Mutating a nanobody against a Castellaniella DUF4168 protein

Our target was a DUF4168 domain-containing protein from Castellaniella, possibly one domain of a longer chain. The site lay across its helices and mixed nonpolar side chains with charged ones. Nobody measured binding here, so every structure and outcome you will meet is a computed prediction.

The target had this sequence: MPRTAGAQTAYEAVDQPTDEQLQRYAAAVRKVSAVAAEYQPKLEAAQDEPAKQAVRVEADQKMVDQVEAGGMSVAEYNGISRAVRENPELRQKVERMVGQ

The binder, a nanobody of 115 residues, started as: QLQLVESGGGLVQAGGSMRLSCAASRNIRYYTVGWHRQAPGKQRELVAKILDGSTDYADSVKGRFTISRDNTKNTVYLQMNSLKVEDTAVYYCAARFGSSLLSYWGQGTQVTVSS

The two are predicted to dock like this:
């Protein structure tokens, strides 16, 4: 069952993520970043815009799979991502956990 | 990971122009890059985005703002013309890969338009 654009933009409000949630989030960010790196050569090789879009759709599905394999729903992931964006202390904490 | 730094903000008279820059610490060619803004007491809103030469704009800025990209400098620009007081906001650069699961944000740059 595909997790479409609507599922990828949905979020659960997570105002104060626990350290455990932040650790899982950081691990998921690393995996999602690795997917982006894996798919960059495929984007370079794509001949036209429809081909590039197909590559992006494939990468998005793999990113969803990686988040879910780590035991986190996409909605929870997006909620933490939103909280981290809006709270400088959480942002710094996650950056230390991710390693950059 | 990816660092984004906005610059070019400041104080400008209504009707004036200003160019914002978003410098990335590494290659963002395949990312969707957007400018967002947040006025006091309001939600952050998308202003303009660019992906593979395709651009899109919020209705409130169409015809006045132009987003562009220089991949050789890993930099995205927002040219803002015919500025209005309601354009006053903190402007944030964001880069995302794919739909949204991997995204990076800059610290923001203040734009203040005086009447």
């Amino acid at each position: 069952m595909p997790r479409t654009a609507g599922a990828q933009t949905a979020y659960e409000a997570v105002d104060q993520p626990t350290d455990e949630q932040l650790q899982r989030y950081a691990a998921a960010v690393r995996k999602v970043s690795a997917v982006a790196a894996e798919y960059q050569p495929k984007l370079e090789a794509a001949q036209d815009e429809p081909a590039k879009q197909a590559v992006r759709v494939e990468a998005d599905q793999k990113m969803v799979d990686q988040v879910e394999a780590g035991g986190m729903s996409v909605a929870e992931y997006n909620g933490i991502s939103r909280a981290v964006r809006e709270n400088p202390e959480l942002r710094q904490k996650v950056e230390r956990m991710v390693g950059q | 990971q990816l660092q984004l730094v906005e610059s070019g903000g400041g104080l400008v008279q209504a009707g004036g122009s200003m160019r914002l820059s978003c410098a990335a610490s590494r290659n963002i060619r395949y990312y969707t890059v957007g400018w967002h803004r947040q006025a006091p007491g309001k939600q952050r809103e998308l202003v303009a985005k660019i992906l593979d030469g395709s651009t899109d704009y919020a209705d409130s800025v169409k015809g006045r703002f132009t987003i562009s990209r220089d991949n050789t400098k890993n930099t995205v620009y927002l040219q803002m013309n015919s500025l209005k007081v309601e354009d006053t906001a903190v402007y944030y650069c964001a880069a995302r890969f794919g739909s949204s699961l991997l995204s990076y944000w800059g610290q923001g740059t203040q734009v203040t338009v005086s009447s």

Numbering is sequential along each chain, with no antibody scheme, and all mutations are in the binder.

In the starting model, the binder's CDR3 loop laid Phe97, Leu101 and Leu102 on a largely nonpolar target surface that included Val32, Ala36, Leu43, Met63, Val64 and Tyr77. In CDR1, Tyr30 rested on target Leu43 and Glu44, while in CDR2, Leu51 and Asp52 both met target Arg56. This design was our first lead.

Applied to this binder, Y31W was predicted to be highly detrimental to binding. Tyr31 in CDR1 had only grazed target Ala36 and Gln40, yet with tryptophan there, the binder could not be placed reliably. Such light contacts did not explain the loss.

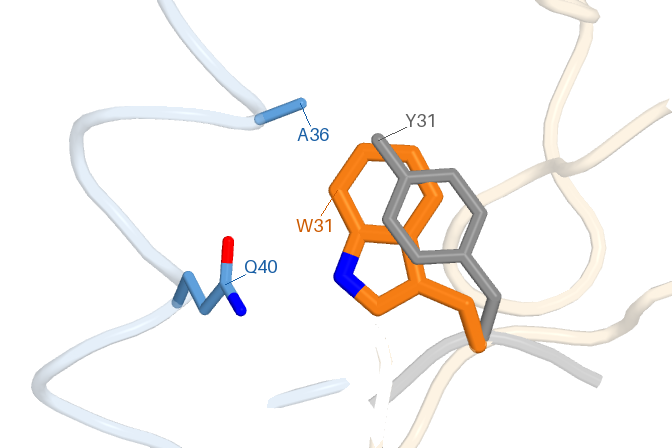
Y31W is shown with the old side chain in gray, the new one in orange, and target Ala36 and Gln40 in blue. Here and below, any dashes link polar atoms that lie close in one sampled model; some don't hold up in repeat predictions, and the text doesn't count them.

Predicted affinity for the L51D/S99L variant went down sharply. Leu51 had leaned on target Arg56, and Ser99 in CDR3 had made a backbone hydrogen bond to target Asp60. No dependable complex emerged afterward, and either mutation could have been responsible.

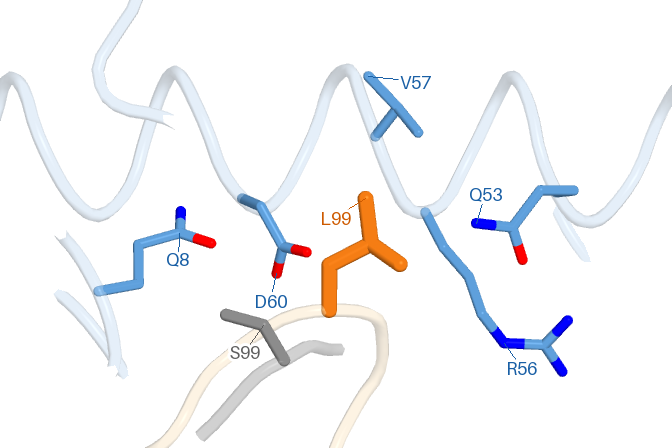
S99L is shown with the variant laid onto the earlier pose, near target Arg56, Val57 and Asp60.

G53S left the binder's modelled hold on the target much looser than the current lead's. Gly53 in CDR2 had no lasting contact with the target, and the serine variant found no convincing orientation, so the contacts offered no explanation.

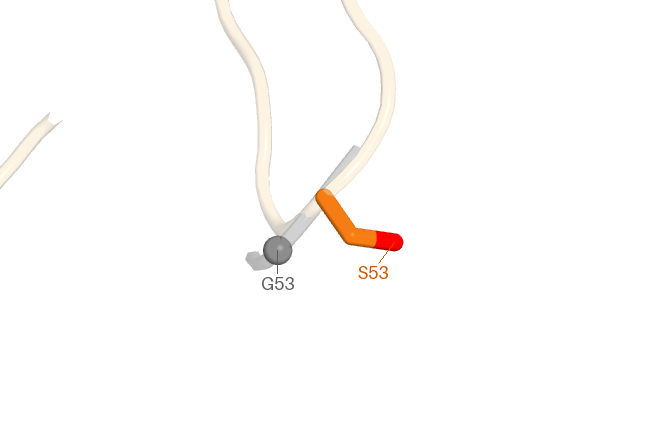
G53S is shown with no target residue close enough to draw.

Introduced into this binder, S103I was a major setback for predicted binding. Ser103 in CDR3 had not steadily engaged the target, but with isoleucine the whole pose became uncertain. A bulkier, branched side chain may have disturbed the loop, though no contact showed this.

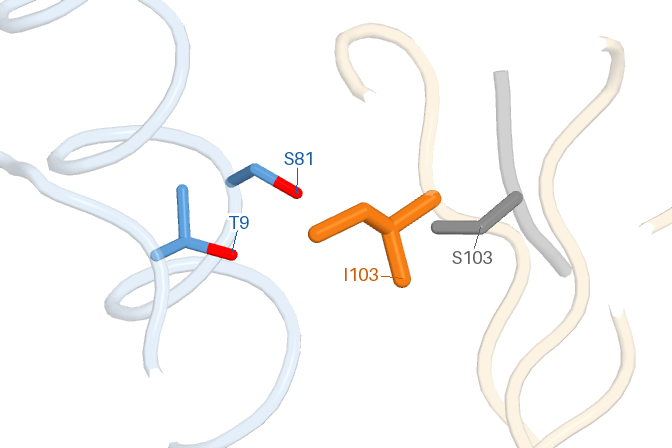
S103I is shown beside target Thr9 and Ser81.

The R96I variant was expected to gain affinity for the target. At this CDR3 position, neither arginine nor isoleucine made steady contact, although elsewhere the binder's Tyr30 picked up target Gln40. The benefit was presumably indirect, perhaps through loop shape or the removal of a positive charge. R96I was carried forward in the current lead.

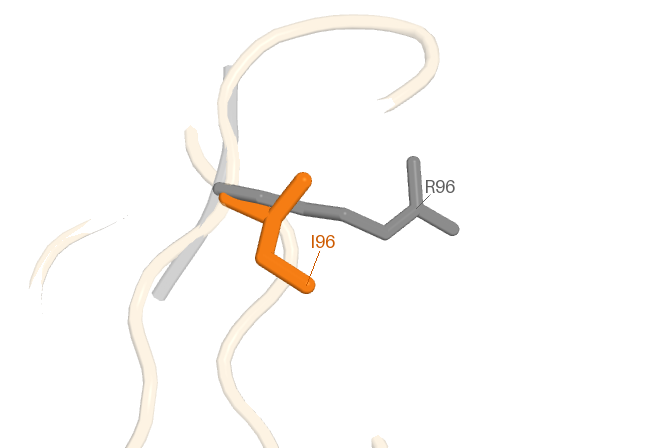
R96I is shown without target residues, as none lay near enough.

On that background, L51E was predicted to do serious harm to binding. The leucine had lain against target Arg56, and glutamate formed a salt bridge with it instead. That may sound like a good trade, but arginine also offers a hydrocarbon stem and a flat face, and covering these may have been worth more than a charge pair competing with water.

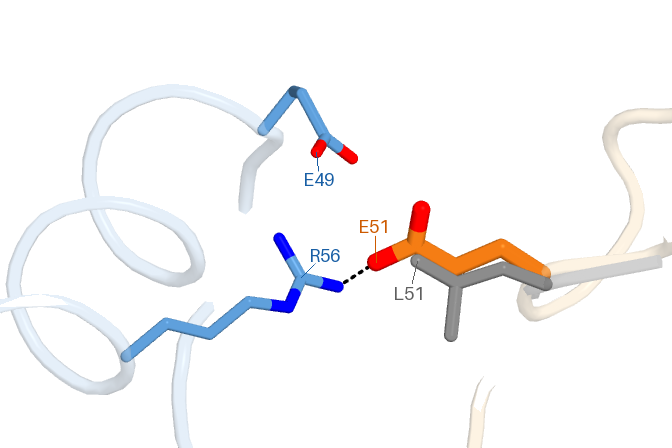
L51E is shown with target Glu49 and Arg56.

Computed affinity for the L51Q variant fell steeply. Glutamine still rested on target Arg56, as leucine had, but the binder shifted its pose. Since a neutral polar side chain fared poorly too, the likely preference at position 51 was for something nonpolar.

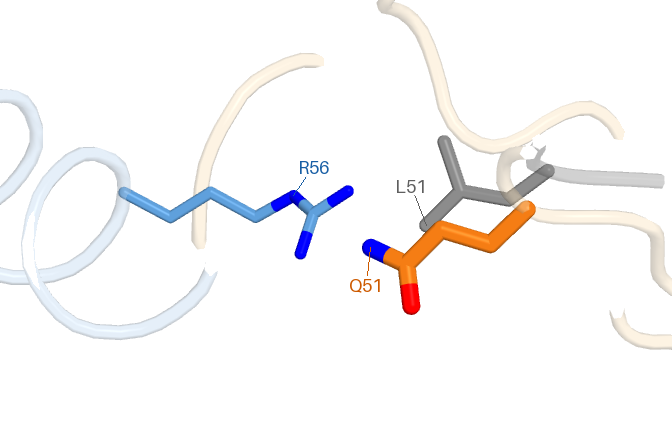
L51Q is shown next to target Arg56.

R29Y/S100T left the predicted grip far weaker than that of the current lead. In CDR1, Arg29 had no regular partner, and tyrosine only brushed target Lys52. In CDR3, position 100 exchanged a faint contact with target Gln8 for one with Asn78. These small changes neither explained the loss nor singled out one mutation.

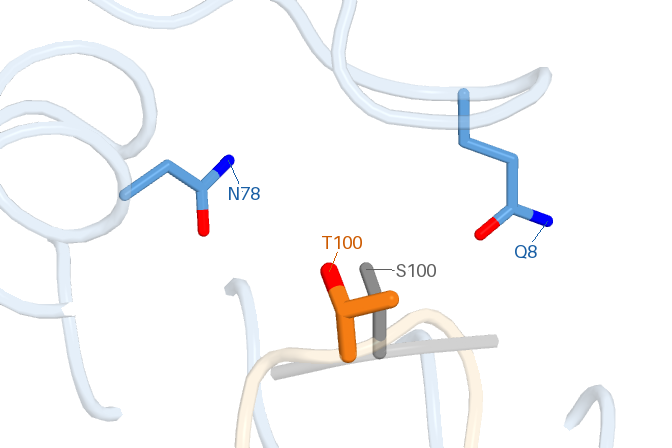
S100T is shown with target Gln8 and Asn78.

L102F was a large step backward for modelled binding. Leu102 had sat on target Val32 and Ser33, whereas phenylalanine reached Val32, Met63, Val64, Val67 and Tyr77. But the pose moved, the binder's Leu101 lost target Met63 and Val64, and its Ser99 lost the backbone bond to target Asp60. The larger ring apparently won its contacts at its neighbors' expense.

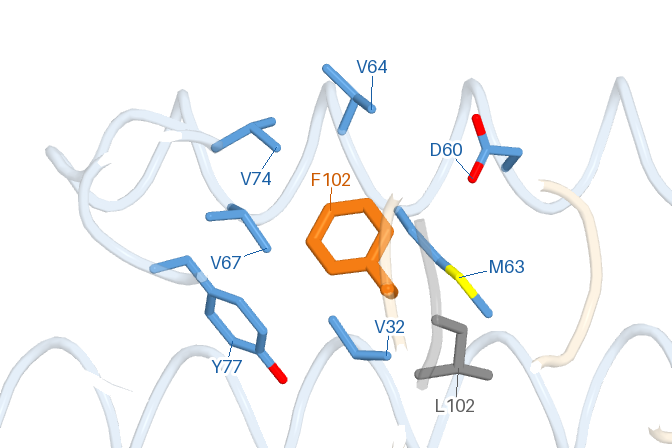
L102F is shown with the old binder laid onto the new pose, among target Val32, Met63, Val64, Val67 and Tyr77.

The S99N/Y104L variant was expected to lose much of its affinity. In the current lead, Ser99 was hydrogen-bonded to target Asp60, and Tyr104, also in CDR3, to target Ser33. With both hydroxyl groups gone, the model gave no trustworthy pose. Losing those bonds was a plausible cause, but the two effects could not be separated.

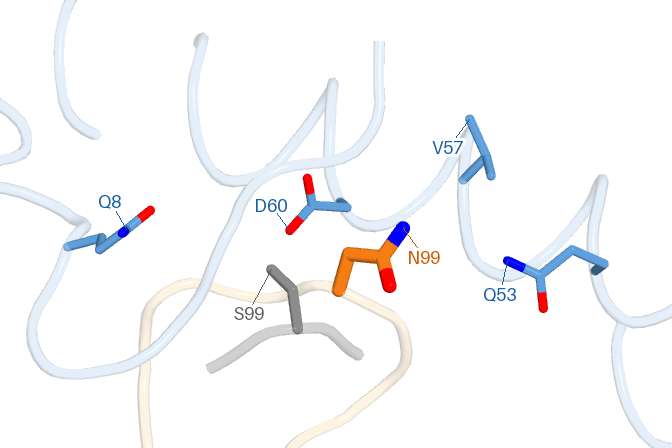
S99N is shown near target Gln8, Gln53, Val57 and Asp60.

Applied alone, Y104Q was predicted to be detrimental to binding. The tyrosine's hydrogen bond to target Ser33 disappeared, and glutamine merely skimmed target Arg91 and Glu95. Glutamine can form hydrogen bonds too, but it probably lacked the reach and rigidity of the ring.

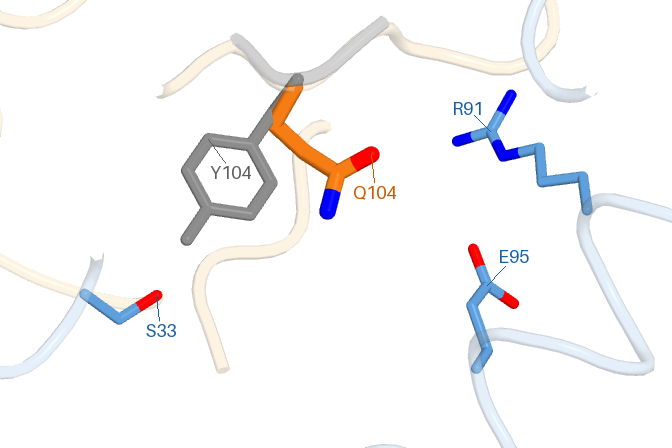
Y104Q is shown with target Ser33, Arg91 and Glu95.

Predicted affinity for the D52W variant dropped a long way. The binder's Asp52 had formed a salt bridge with target Arg56 while sitting close to the like charge of target Glu49. Tryptophan gave up both and lay against target Lys52. The salt bridge seemed to matter more than any relief from repulsion, though bulk may also have hurt.

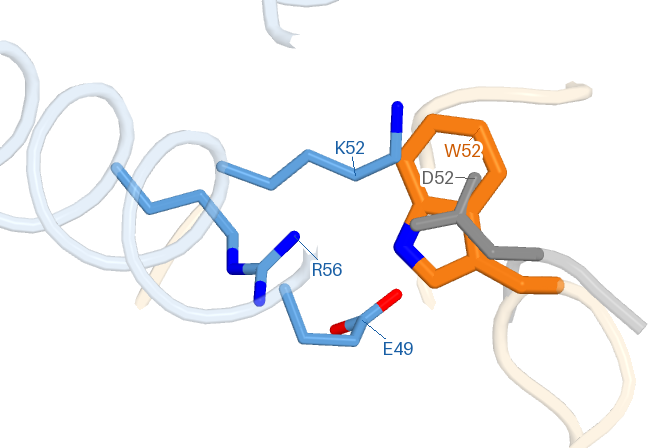
D52W is shown with target Glu49, Lys52 and Arg56.

Y30K greatly loosened the binder's computed hold. Tyr30 had spread across target Gln40, Leu43 and Glu44, and with lysine no clear binding arrangement remained. A positive charge might seem to suit that glutamate, but a slender lysine may have been a poor substitute for a broad, flat surface.

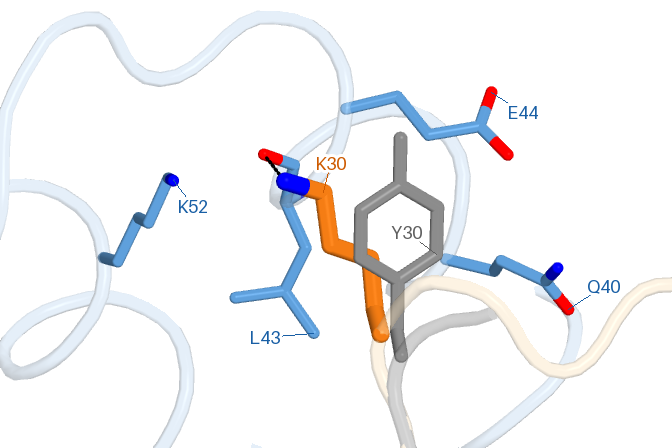
Y30K is shown among target Gln40, Leu43, Glu44 and Lys52.

Introduced into the current lead, D52Y was a severe setback for predicted binding. It removed the carboxylate that paired with target Arg56, and the binder's placement became unreliable. Like the tryptophan result, this suggested that the position needed a small, acidic side chain.

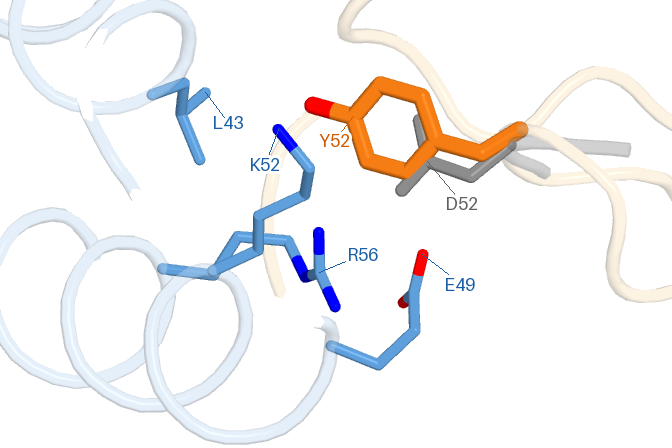
D52Y is shown beside target Leu43, Glu49, Lys52 and Arg56.

The D52R/L102M variant was expected to lose a great deal of affinity. Arginine put a positive charge where aspartate had paired with target Arg56, and flexible methionine replaced the leucine on target Val32 and Ser33. No credible pose resulted. Charge repulsion was a reasonable suspect, but neither mutation was tried alone.

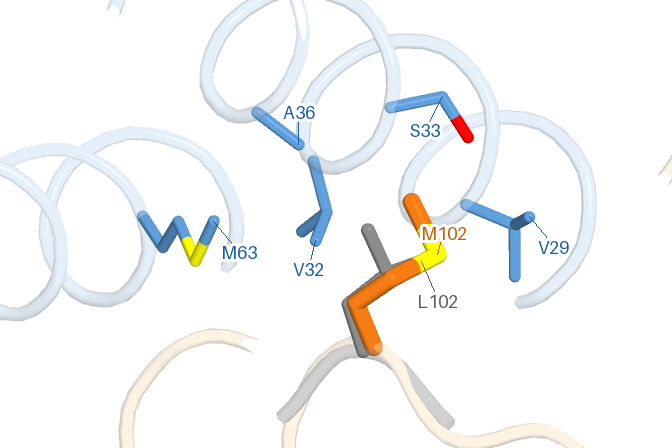
L102M is shown near target Val32, Ser33, Ala36 and Met63.

Applied together, Y31W/G53S were predicted to be beneficial for binding. Ser53 now made hydrogen bonds to target Glu49, including a backbone one, where glycine had offered nothing steady. Position 31 only traded a glancing contact with target Ala36 for one with Gln40. Nearby, the binder's Tyr30 left target Gln40, settled against Lys52 and gained a backbone hydrogen bond to Arg56.

Remember that each mutation had fared very badly alone, before R96I was present. They may have needed each other, or Ile96, or both, and these variants could not tell us which. Both joined R96I in the current lead.

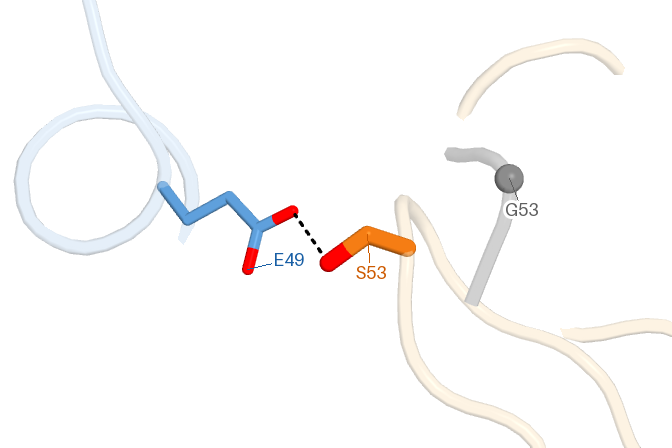
G53S is shown with target Glu49.

Predicted affinity for the S100G variant went up. Ser100 had only just reached target Thr9, and glycine made no lasting contact, but the binder's Phe97 gained packing against target Ala59. Glycine allows backbone angles that other residues resist, which may have let CDR3 settle more closely. S100G was added to the current lead.

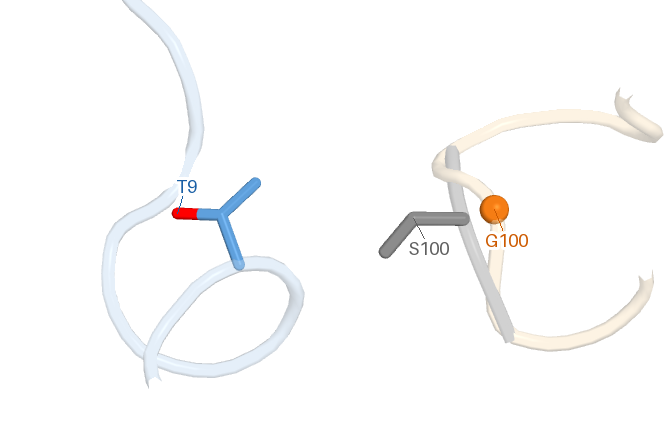
S100G is shown beside target Thr9.

Y30R left the modelled hold about as it was. Arginine kept tyrosine's contacts with target Leu43, Glu44 and Lys52 and the backbone bond to Arg56, perhaps because its flat guanidinium group could imitate a ring as lysine could not. It also brought a like charge near target Lys52.

Elsewhere, the binder's Arg29 gained a salt bridge to target Glu44 and a backbone bond to Gln40, while its Asp52 and Ser53 lost their packing and hydrogen bonds with target Glu49. Gains and losses appeared to cancel, and the current lead kept Tyr30.

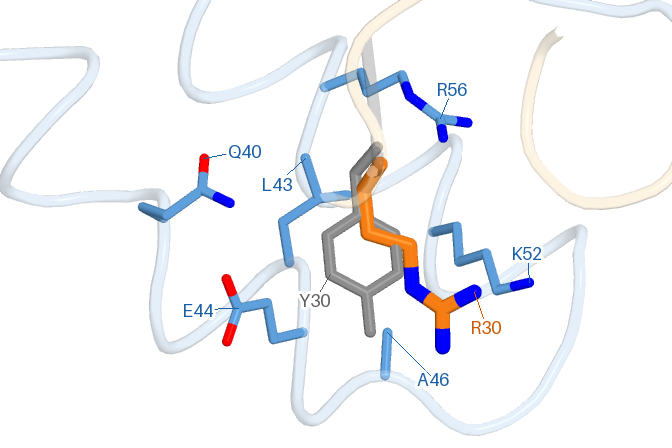
Y30R is shown among target Gln40, Leu43, Glu44, Lys52 and Arg56.

Introduced together, S99N/L101W were a setback for predicted binding. Trp101 kept the leucine's contacts, added target Val32, Val67 and Val74, and hydrogen-bonded to Asp60. However, the binder's Asn99 lost the serine's bonds to that aspartate, and the pose shifted. Its Ser53 also let go of target Glu49, and its Phe97 of target Leu43. A richer local fit seemed not to repay the wider losses, though neither mutation could be blamed alone.

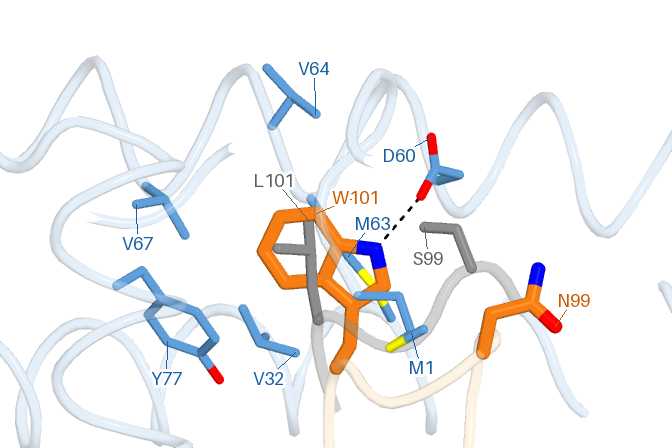
S99N/L101W is shown with target Val32, Asp60, Met63, Val64, Val67 and Tyr77.

The best design overall therefore carried Y31W/G53S/R96I/S100G. It was predicted to bind far better than the starting nanobody, and its interface was modelled with confidence.

Its sequence was: QLQLVESGGGLVQAGGSMRLSCAASRNIRYWTVGWHRQAPGKQRELVAKILDSSTDYADSVKGRFTISRDNTKNTVYLQMNSLKVEDTAVYYCAAIFGSGLLSYWGQGTQVTVSS

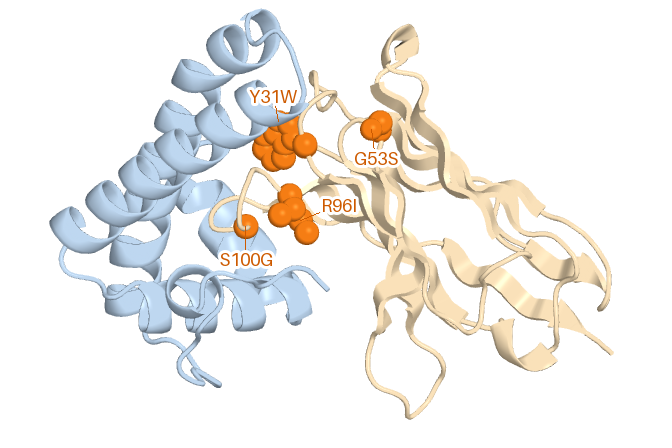
The final complex is shown with the target in pale blue, the binder in pale orange, and side chains that differ from the start as orange spheres.

So what did this target want from a binder? The predictions favored a nonpolar CDR3 core, with Phe97 on target Ala36, Leu43, Ala59 and Met63, Leu101 on target Met63, Val64 and Tyr77, and Leu102 on target Val32 and Ser33. Around it they favored serine at binder position 99 for target Asp60, tyrosine at 104, and isoleucine at 96 and glycine at 100, which seemed to help indirectly.

In the other loops, they favored a broad, flat side chain at position 30, and a nonpolar Leu51 beside an acidic Asp52 to hold target Arg56. Ser53, bonded to target Glu49, was favored only in the company of Trp31 and Ile96. They argued against polar residues at binder position 51, aromatic rings at 52, lysine at 30, and larger core side chains that gained contacts while the rest of the interface lost its own.